Engineer: The target is the ferric uptake regulation protein from Bacteroides sp. CAG:927: MHIINKHDRIISMLTAAGIRLSHQRMAILQYLLDHNTHPTVADIYDHLHPEFPTLSRTTVYNTLKLLVESGAVTQLDIDTESAHYDADLSPHAHFLCRCCRRVFDVPLPSHPLEVPQGFTTDSVSISYHGLCPSCAKDTLLN

The starting nanobody is: DVQLVESGGGLVQPGGSLRLSCAASESYLRNGMVAWYRQGPGEQRELVAVITKNGKTNYADSVKGRFTISRDNAKNMVYLLMSNLRPEDTAVYYCNRVIGGPWGQGTQVTVSS

The two are predicted to dock like this:
């Protein structure tokens, strides 16, 4: 029912975040909007570099940093080796597979975790580490 | 579940002003990039104003100089102050994160003499 022009939204987001418009920077944000894969800087760079041969990893990182600072994108620190980025701001827990290094959305627990009396909670972040179903199956085959 | 509540709409004469308010359950709006949208009769929903979590703003050309988006982090609220209203501003107004989930019911603004 509600169709929002993605191109206009990307321009408005980048402009409000103080990011100078370019085809490269628009493509970075478009990638995040089109993929719910929690990519790293390397994932975004590797996907876009064939189309944009002059794109640098630094440009990807700096664009993502400004998007995080503006609140358009969330940086996930679940993976100590690399930051992952998420444009989907729905509340979910995250699962990191130690084998494939992919980050998956998983449901939040049914009840919130207990906090001491007198604390005001603004947010909760829940992270799981282990093996995803595909990698767990491959491990059994080995 | 996240719930969004827009309020502050109404009937106003051309040249008038209204202040719209946006509240959401939990901290859905706090620390996010938030926008106001509007949808006129028979029209597609359009982005009107954007505010970053650190207070930077951007506006559609049709409302620049007349509308002001703002936020109050202490109250977890986002606002749209509409001044010098015109009949073409008549629409249902919605708030959400720019990359958002559920939509509220919106608040009707009608500008008519």
């Amino acid at each position: 029912m509600h169709i929002i022009n993605k191109h206009d939204r990307i321009i408005s987001m980048l402009t409000a975040a103080g990011i100078r418009l370019s085809h490269q920077r628009m493509a970075i944000l478009q990638y995040l909007l089109d993929h719910n894969t929690h990519p790293t800087v390397a994932d975004i760079y590797d996907h876009l570099h064939p189309e944009f041969p002059t794109l640098s990893r630094t440009t990807v990182y700096n664009t993502l940093k400004l998007l995080v600072e503006s609140g358009a994108v969330t940086q996930l620190d679940i993976d100590t080796e690399s930051a992952h980025y998420d444009a989907d701001l729905s509340p979910h827990a995250h699962f990191l597979c130690r084998c494939c290094r992919r980050v998956f959305d998983v449901p939040l627990p049914s009840h919130p975790l207990e906090v001491p009396q007198g604390f005001t909670t603004d947010s909760v972040s829940i992270s799981y580490h282990g093996l995803c179903p595909s990698c767990a199956k491959d491990t059994l085959l080995n | 579940d996240v719930q969004l509540v827009e309020s502050g709409g109404g009937l106003v004469q051309p040249g008038g002003s209204l202040r719209l308010s946006c509240a959401a359950s939990e901290s859905y709006l706090r620390n996010g990039m938030v926008a106001w949208y509007r949808q006129g009769p028979g029209e597609q929903r359009e982005l009107v104003a954007v505010i970053t979590k650190n207070g930077k703003t951007n506006y559609a050309d049709s409302v620049k100089g007349r509308f002001t988006i703002s936020r109050d982090n202490a109250k977890n609220m986002v606002y749209l102050l509409m001044s010098n209203l015109r009949p073409e501003d008549t629409a249902v107004y919605y708030c959400n994160r720019v990359i958002g989930g559920p939509w509220g019911q919106g608040t009707q603004v009608t500008v008519s003499s």

Where do they meet?

Analyst: All structures and binding outcomes here come from computation rather than experiment. The site spans helical target residues, including Arg9, Met13, Ala16 and Ser70, plus the N-terminus and loops around Gly71, Leu89 and Asp122. Binder Met33, Val98 and Ile99 gather around target Met13, CDR2 covers target Ala16, and the framework meets the target's N-terminus. Numbering is sequential along each chain.

Engineer: The first trial makes the substitution N31Y in CDR1. What happens?

Analyst: Predicted affinity is essentially unchanged. Binder Asn31 only grazes target Gly71, and the larger tyrosine merely brushes target Gly71 and Asp122. The starting design remains the baseline, on which each trial builds.

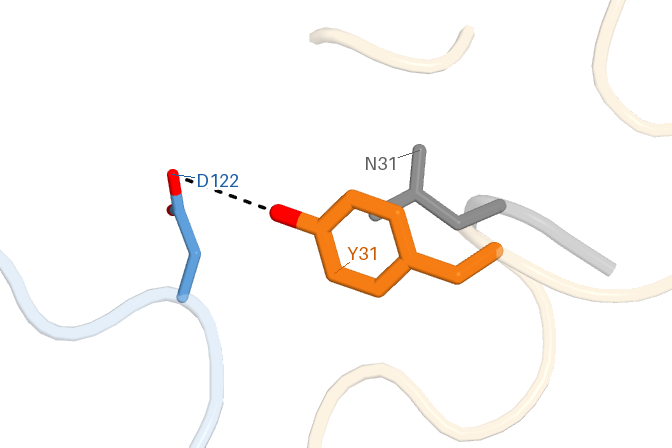
N31Y near target Asp122, with the old side chain gray, the new one orange and target residues blue. Here and below, any dashes link polar atoms that lie close in one sampled model; the text counts only contacts that most of the models share.

Engineer: What about V98Y in CDR3?

Analyst: Predicted affinity falls sharply. Binder Val98 rests against target Arg9 and Met13, its backbone hydrogen-bonding to that arginine. The variant has no reliable placement, perhaps because an aromatic ring is too bulky here. Valine stays.

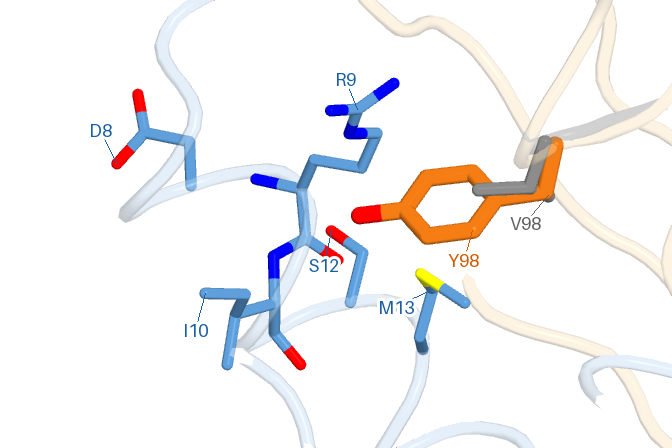
V98Y overlaid on the baseline pose, near target Arg9, Ser12 and Met13.

Engineer: And G32N in CDR1, with K53Q and K56F in CDR2?

Analyst: The modelled interface deteriorates badly, and none is kept. Binder Lys53 lies along target Glu69, Ser70 and Gly71, sharing a backbone hydrogen bond with Ser70, while binder Gly32 and Lys56 make only glancing contact. The variant cannot be placed confidently, and no single substitution can be blamed.

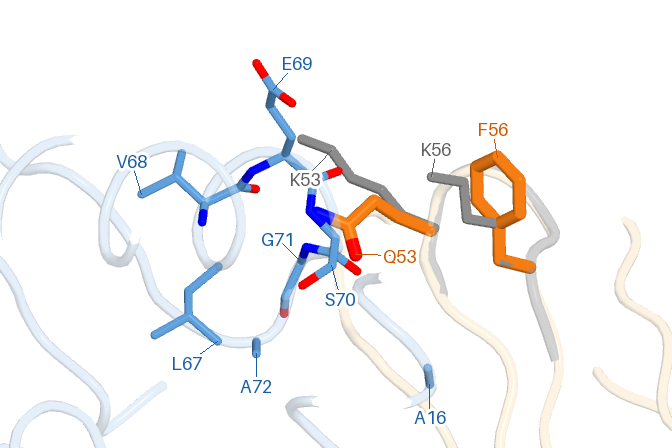
K53Q and K56F overlaid on the baseline pose, near target Ala16, Glu69, Ser70 and Gly71.

Engineer: How do K56R and N58A in CDR2 fare with G101E in CDR3?

Analyst: Predicted affinity rises, and all three enter the baseline. Where lysine hardly touched, binder Arg56 hydrogen-bonds to the backbone of target Ala16, a role suited to its long, donor-rich side chain. Binder Ala58 keeps asparagine's contact with target Ala16 but loses Thr15, and binder Glu101, like the glycine, has no steady partner. Framework Gln44 and Arg45 gain contacts at the target's N-terminus. The credit belongs to the combination.

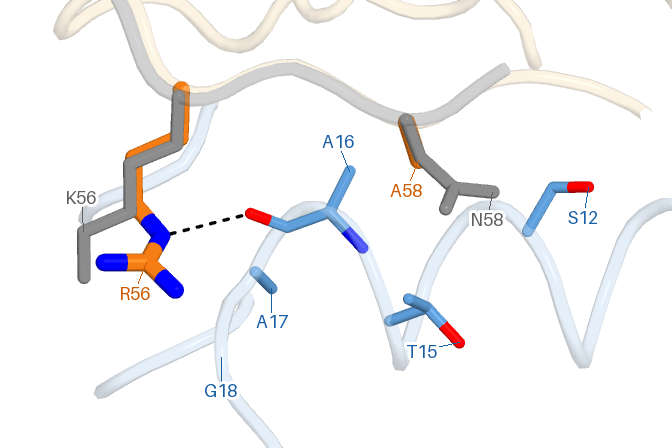
N58A and K56R beside target Thr15, Ala16 and Ala17.

Engineer: What follows from N31L and M33W in CDR1, plus R97S in CDR3?

Analyst: A large fall in predicted affinity, so the baseline stands. Binder Asn31, Met33 and Arg97 hydrogen-bond to the target backbone at Asp122, Gly71 and Leu89 respectively, and the methionine nestles against target Met13 and Ala72. No dependable arrangement emerges for the variant. Tryptophan may crowd the site, but its effect is not isolated.

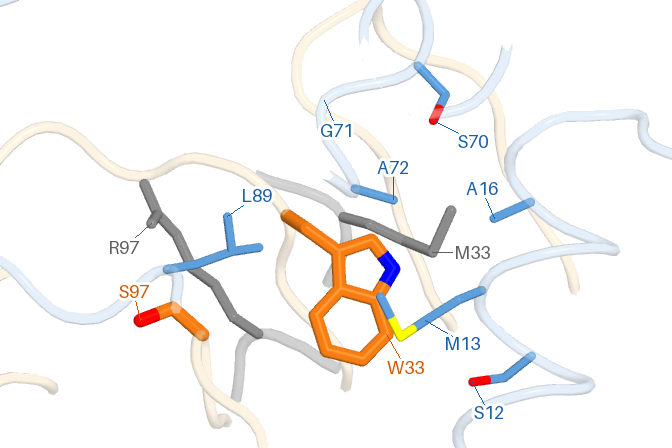
M33W and R97S with target Met13, Gly71, Ala72 and Leu89.

Engineer: What does V98I do in CDR3?

Analyst: Predicted affinity holds about level, so valine stays. Isoleucine still touches target Arg9 and Met13, though the backbone hydrogen bond to Arg9 disappears, as do other binder contacts with target Met1 and Ala87. A slightly larger branched side chain seems tolerable.

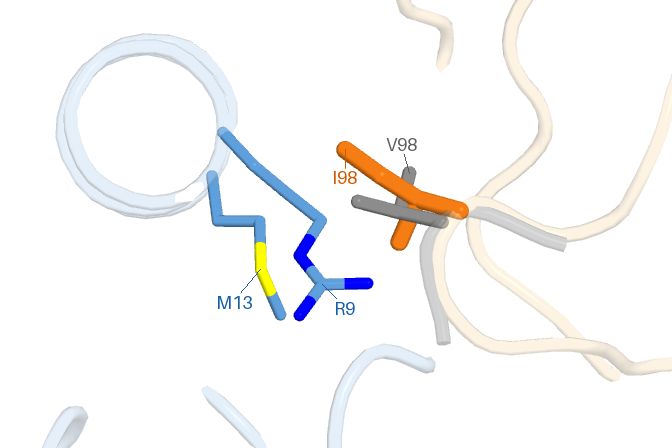
V98I against target Arg9 and Met13.

Engineer: And R56I in CDR2?

Analyst: The modelled interface deteriorates severely. Isoleucine's side chain cannot replace arginine's hydrogen bond to target Ala16 and scarcely reaches that residue. Binder Arg45 also loses its backbone bond with target Ile3. The position appears to prefer a long, polar side chain, and arginine is retained.

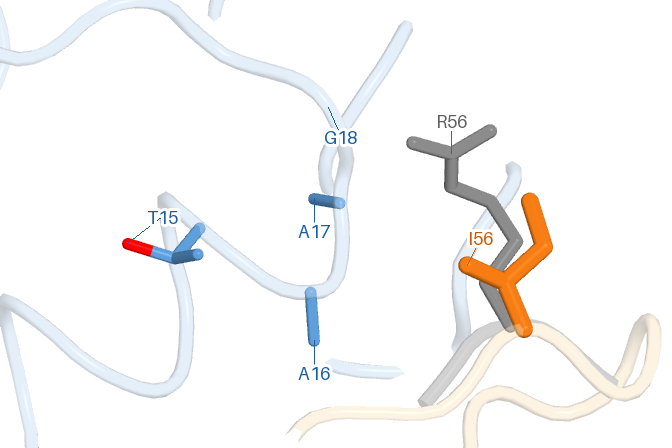
R56I near target Ala16, Ala17 and Gly18.

Engineer: How about M33L in CDR1?

Analyst: Predicted affinity falls steeply, and methionine stays. Binder Met33 fits against target Met13 and Ala72 and pairs its backbone with target Gly71, whereas the variant finds no convincing position. Leucine is also hydrophobic, so methionine's flexible, unbranched shape probably matters.

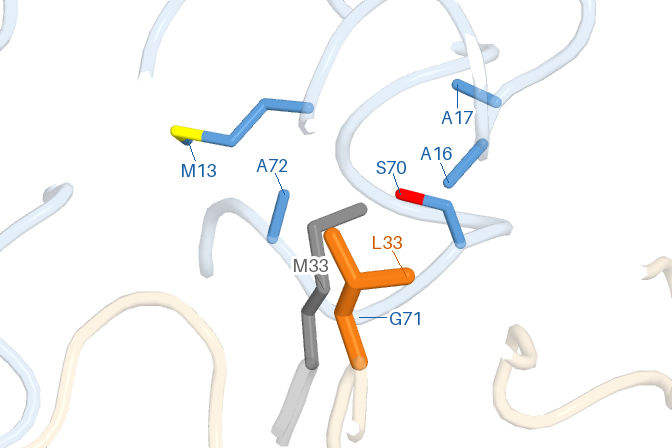
M33L among target Met13, Ala16, Gly71 and Ala72.

Engineer: What comes of Y28L in CDR1, with R56V and A58G in CDR2?

Analyst: The modelled interface deteriorates greatly, and all are discarded. In the baseline, binder Tyr28 skims target Leu89, while binder Arg56 and Ala58 engage target Ala16. The variant's placement is uncertain. Losing arginine may contribute, as R56I suggests, but this trial cannot separate the three.

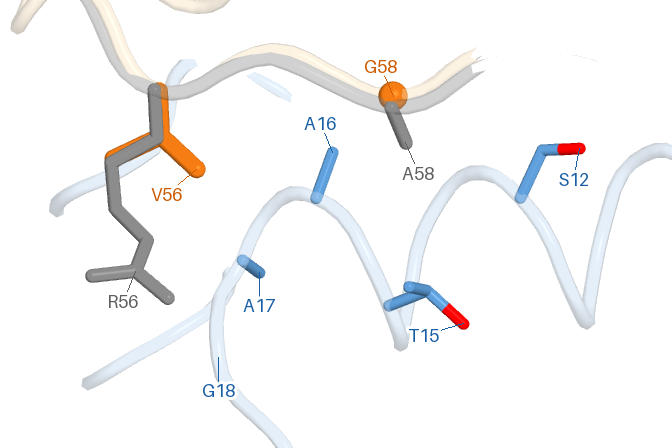
R56V and A58G overlaid on the baseline pose, near target Ser12, Thr15 and Ala16.

Engineer: And T52S in CDR2?

Analyst: The modelled interface improves, making this the baseline. Serine lacks threonine's methyl group and keeps contact with target Ser70 while releasing Ala16. Binder Met33 now reaches target Ala16 and Ala17, and binder Leu47 meets target Arg9. The smaller residue may let its neighbours settle more favorably, although binder Arg45 and Arg56 lose hydrogen bonds to target Met1 and Ala16 respectively, and binder Ala58 leaves Ala16. That Arg56 bond is apparently not essential in itself.

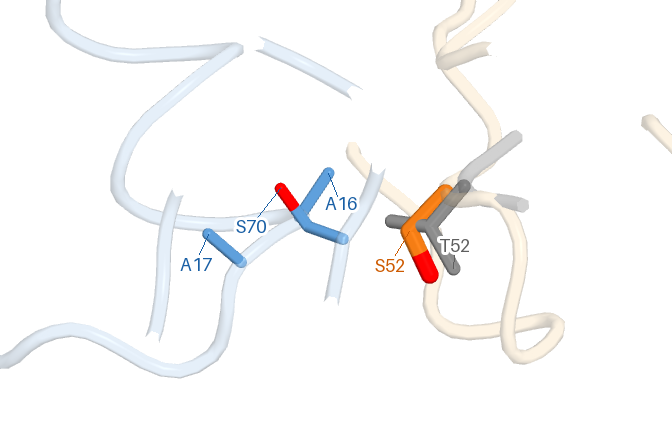
T52S beside target Ala16, Ala17 and Ser70.

Engineer: How does V98I fare on this baseline?

Analyst: Again, predicted affinity barely moves. Both side chains lie against target Arg9 and Met13, so the extra carbon brings no evident benefit. Valine remains.

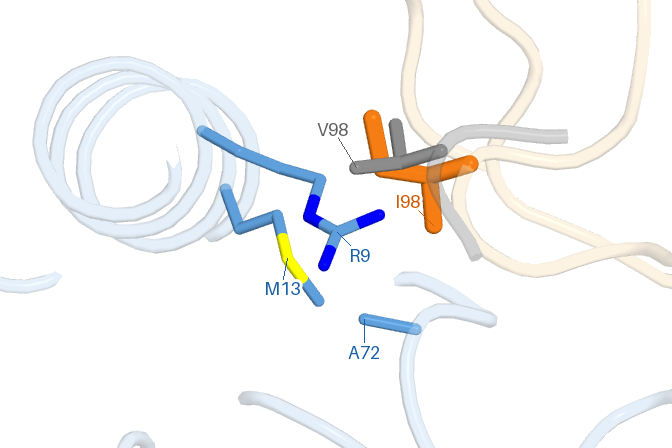
V98I with target Arg9, Met13 and Ala72.

Engineer: What about R30D in CDR1?

Analyst: The modelled interface is about as good as before. Binder Arg30 forms a salt bridge with target Asp122, whereas aspartate has no lasting contact. That charge pair seems to contribute little, and the baseline is unchanged.

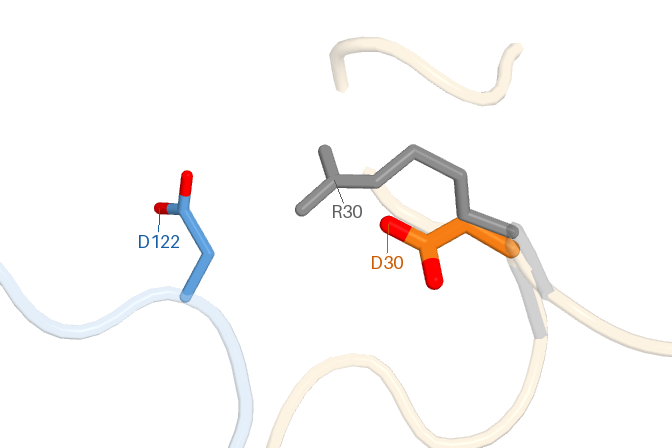
R30D near target Asp122.

Engineer: And N31T, next door?

Analyst: Predicted affinity stays much the same. Binder Asn31's hydrogen bond to the backbone of target Asp122 gives way to faint contact with target Gly71 and Asp122, suggesting this bond is also dispensable. Asparagine is kept.

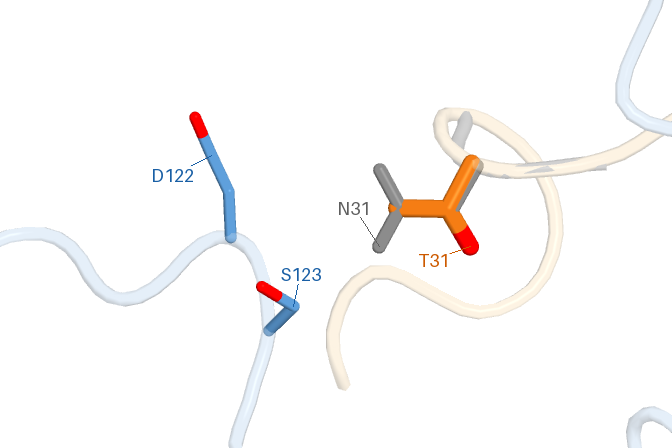
N31T near target Asp122 and Ser123.

Engineer: What does I99T do in CDR3?

Analyst: Predicted affinity rises, and threonine joins the baseline. Binder Ile99 leans on target Arg9, Met13 and Leu33; threonine instead hydrogen-bonds to the backbone of target Ala87 and Leu89. Its hydroxyl plausibly satisfies polar groups along that loop. Binder Val2 and Tyr28 gain contact with target Pro91, and binder Met33 with target Gly71, while binder Tyr37 loses target Ile4.

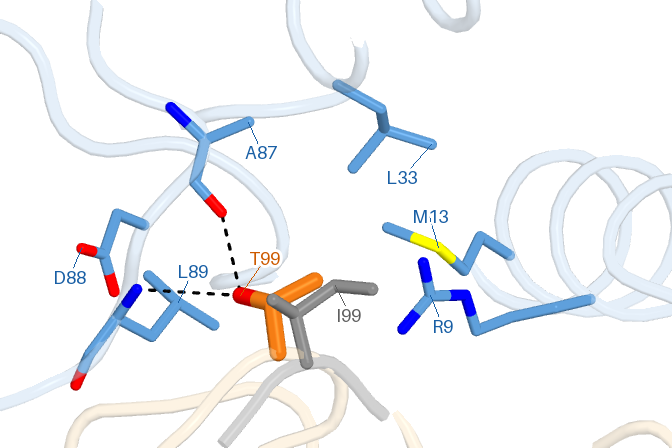
I99T among target Arg9, Met13, Leu33, Ala87 and Leu89.

Engineer: And G32A, T57Q and T99S, one in each CDR?

Analyst: Together they leave predicted affinity roughly level, and none is adopted. Binder positions 32 and 57 still only graze the target. Binder Ser99 hydrogen-bonds to target Arg9 and pairs backbones with target Leu89, losing the bond to Ala87. Another small hydroxyl residue seems acceptable, at least in this combination.

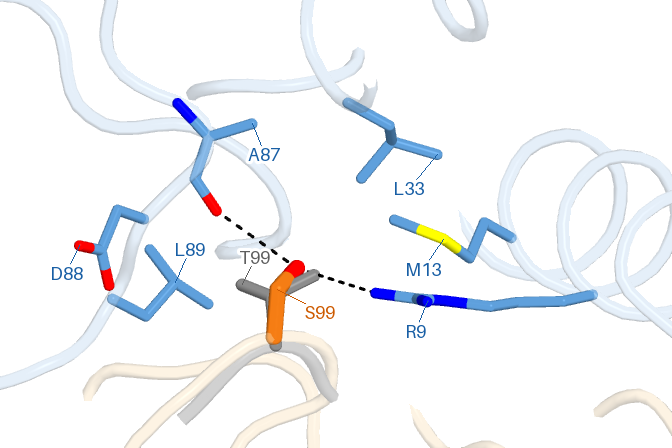
T99S with target Arg9, Ala87 and Leu89.

Engineer: Which design is best overall?

Analyst: The one carrying T52S, K56R, N58A, I99T and G101E, with a confidently modelled interface and predicted affinity far above the start: DVQLVESGGGLVQPGGSLRLSCAASESYLRNGMVAWYRQGPGEQRELVAVISKNGRTAYADSVKGRFTISRDNAKNMVYLLMSNLRPEDTAVYYCNRVTGEPWGQGTQVTVSS

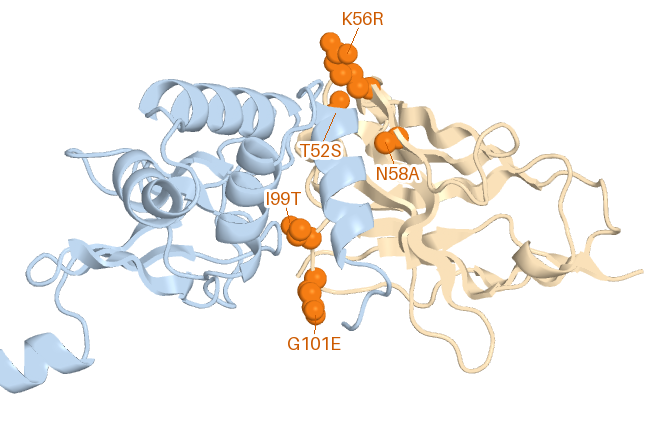
The final complex, with the target pale blue, the binder pale orange and side chains that differ from the start as orange spheres.

Engineer: So what does this target want from a binder?

Analyst: The predictions favor a closely fitted hydrophobic centre on target Met13, with flexible methionine at binder position 33 and valine or isoleucine at 98. Around it, they favor small serine at binder 52 beside target Ser70, long, polar arginine at 56 near target Ala16, and a small hydroxyl residue such as threonine at 99, joining binder Arg97 in bonding to the target backbone at Leu89. The framework supplies contacts with the target's N-terminus, while bonds to target Asp122 appear optional. The predictions argue against leucine at binder 33, isoleucine at 56 and bulky tyrosine at 98.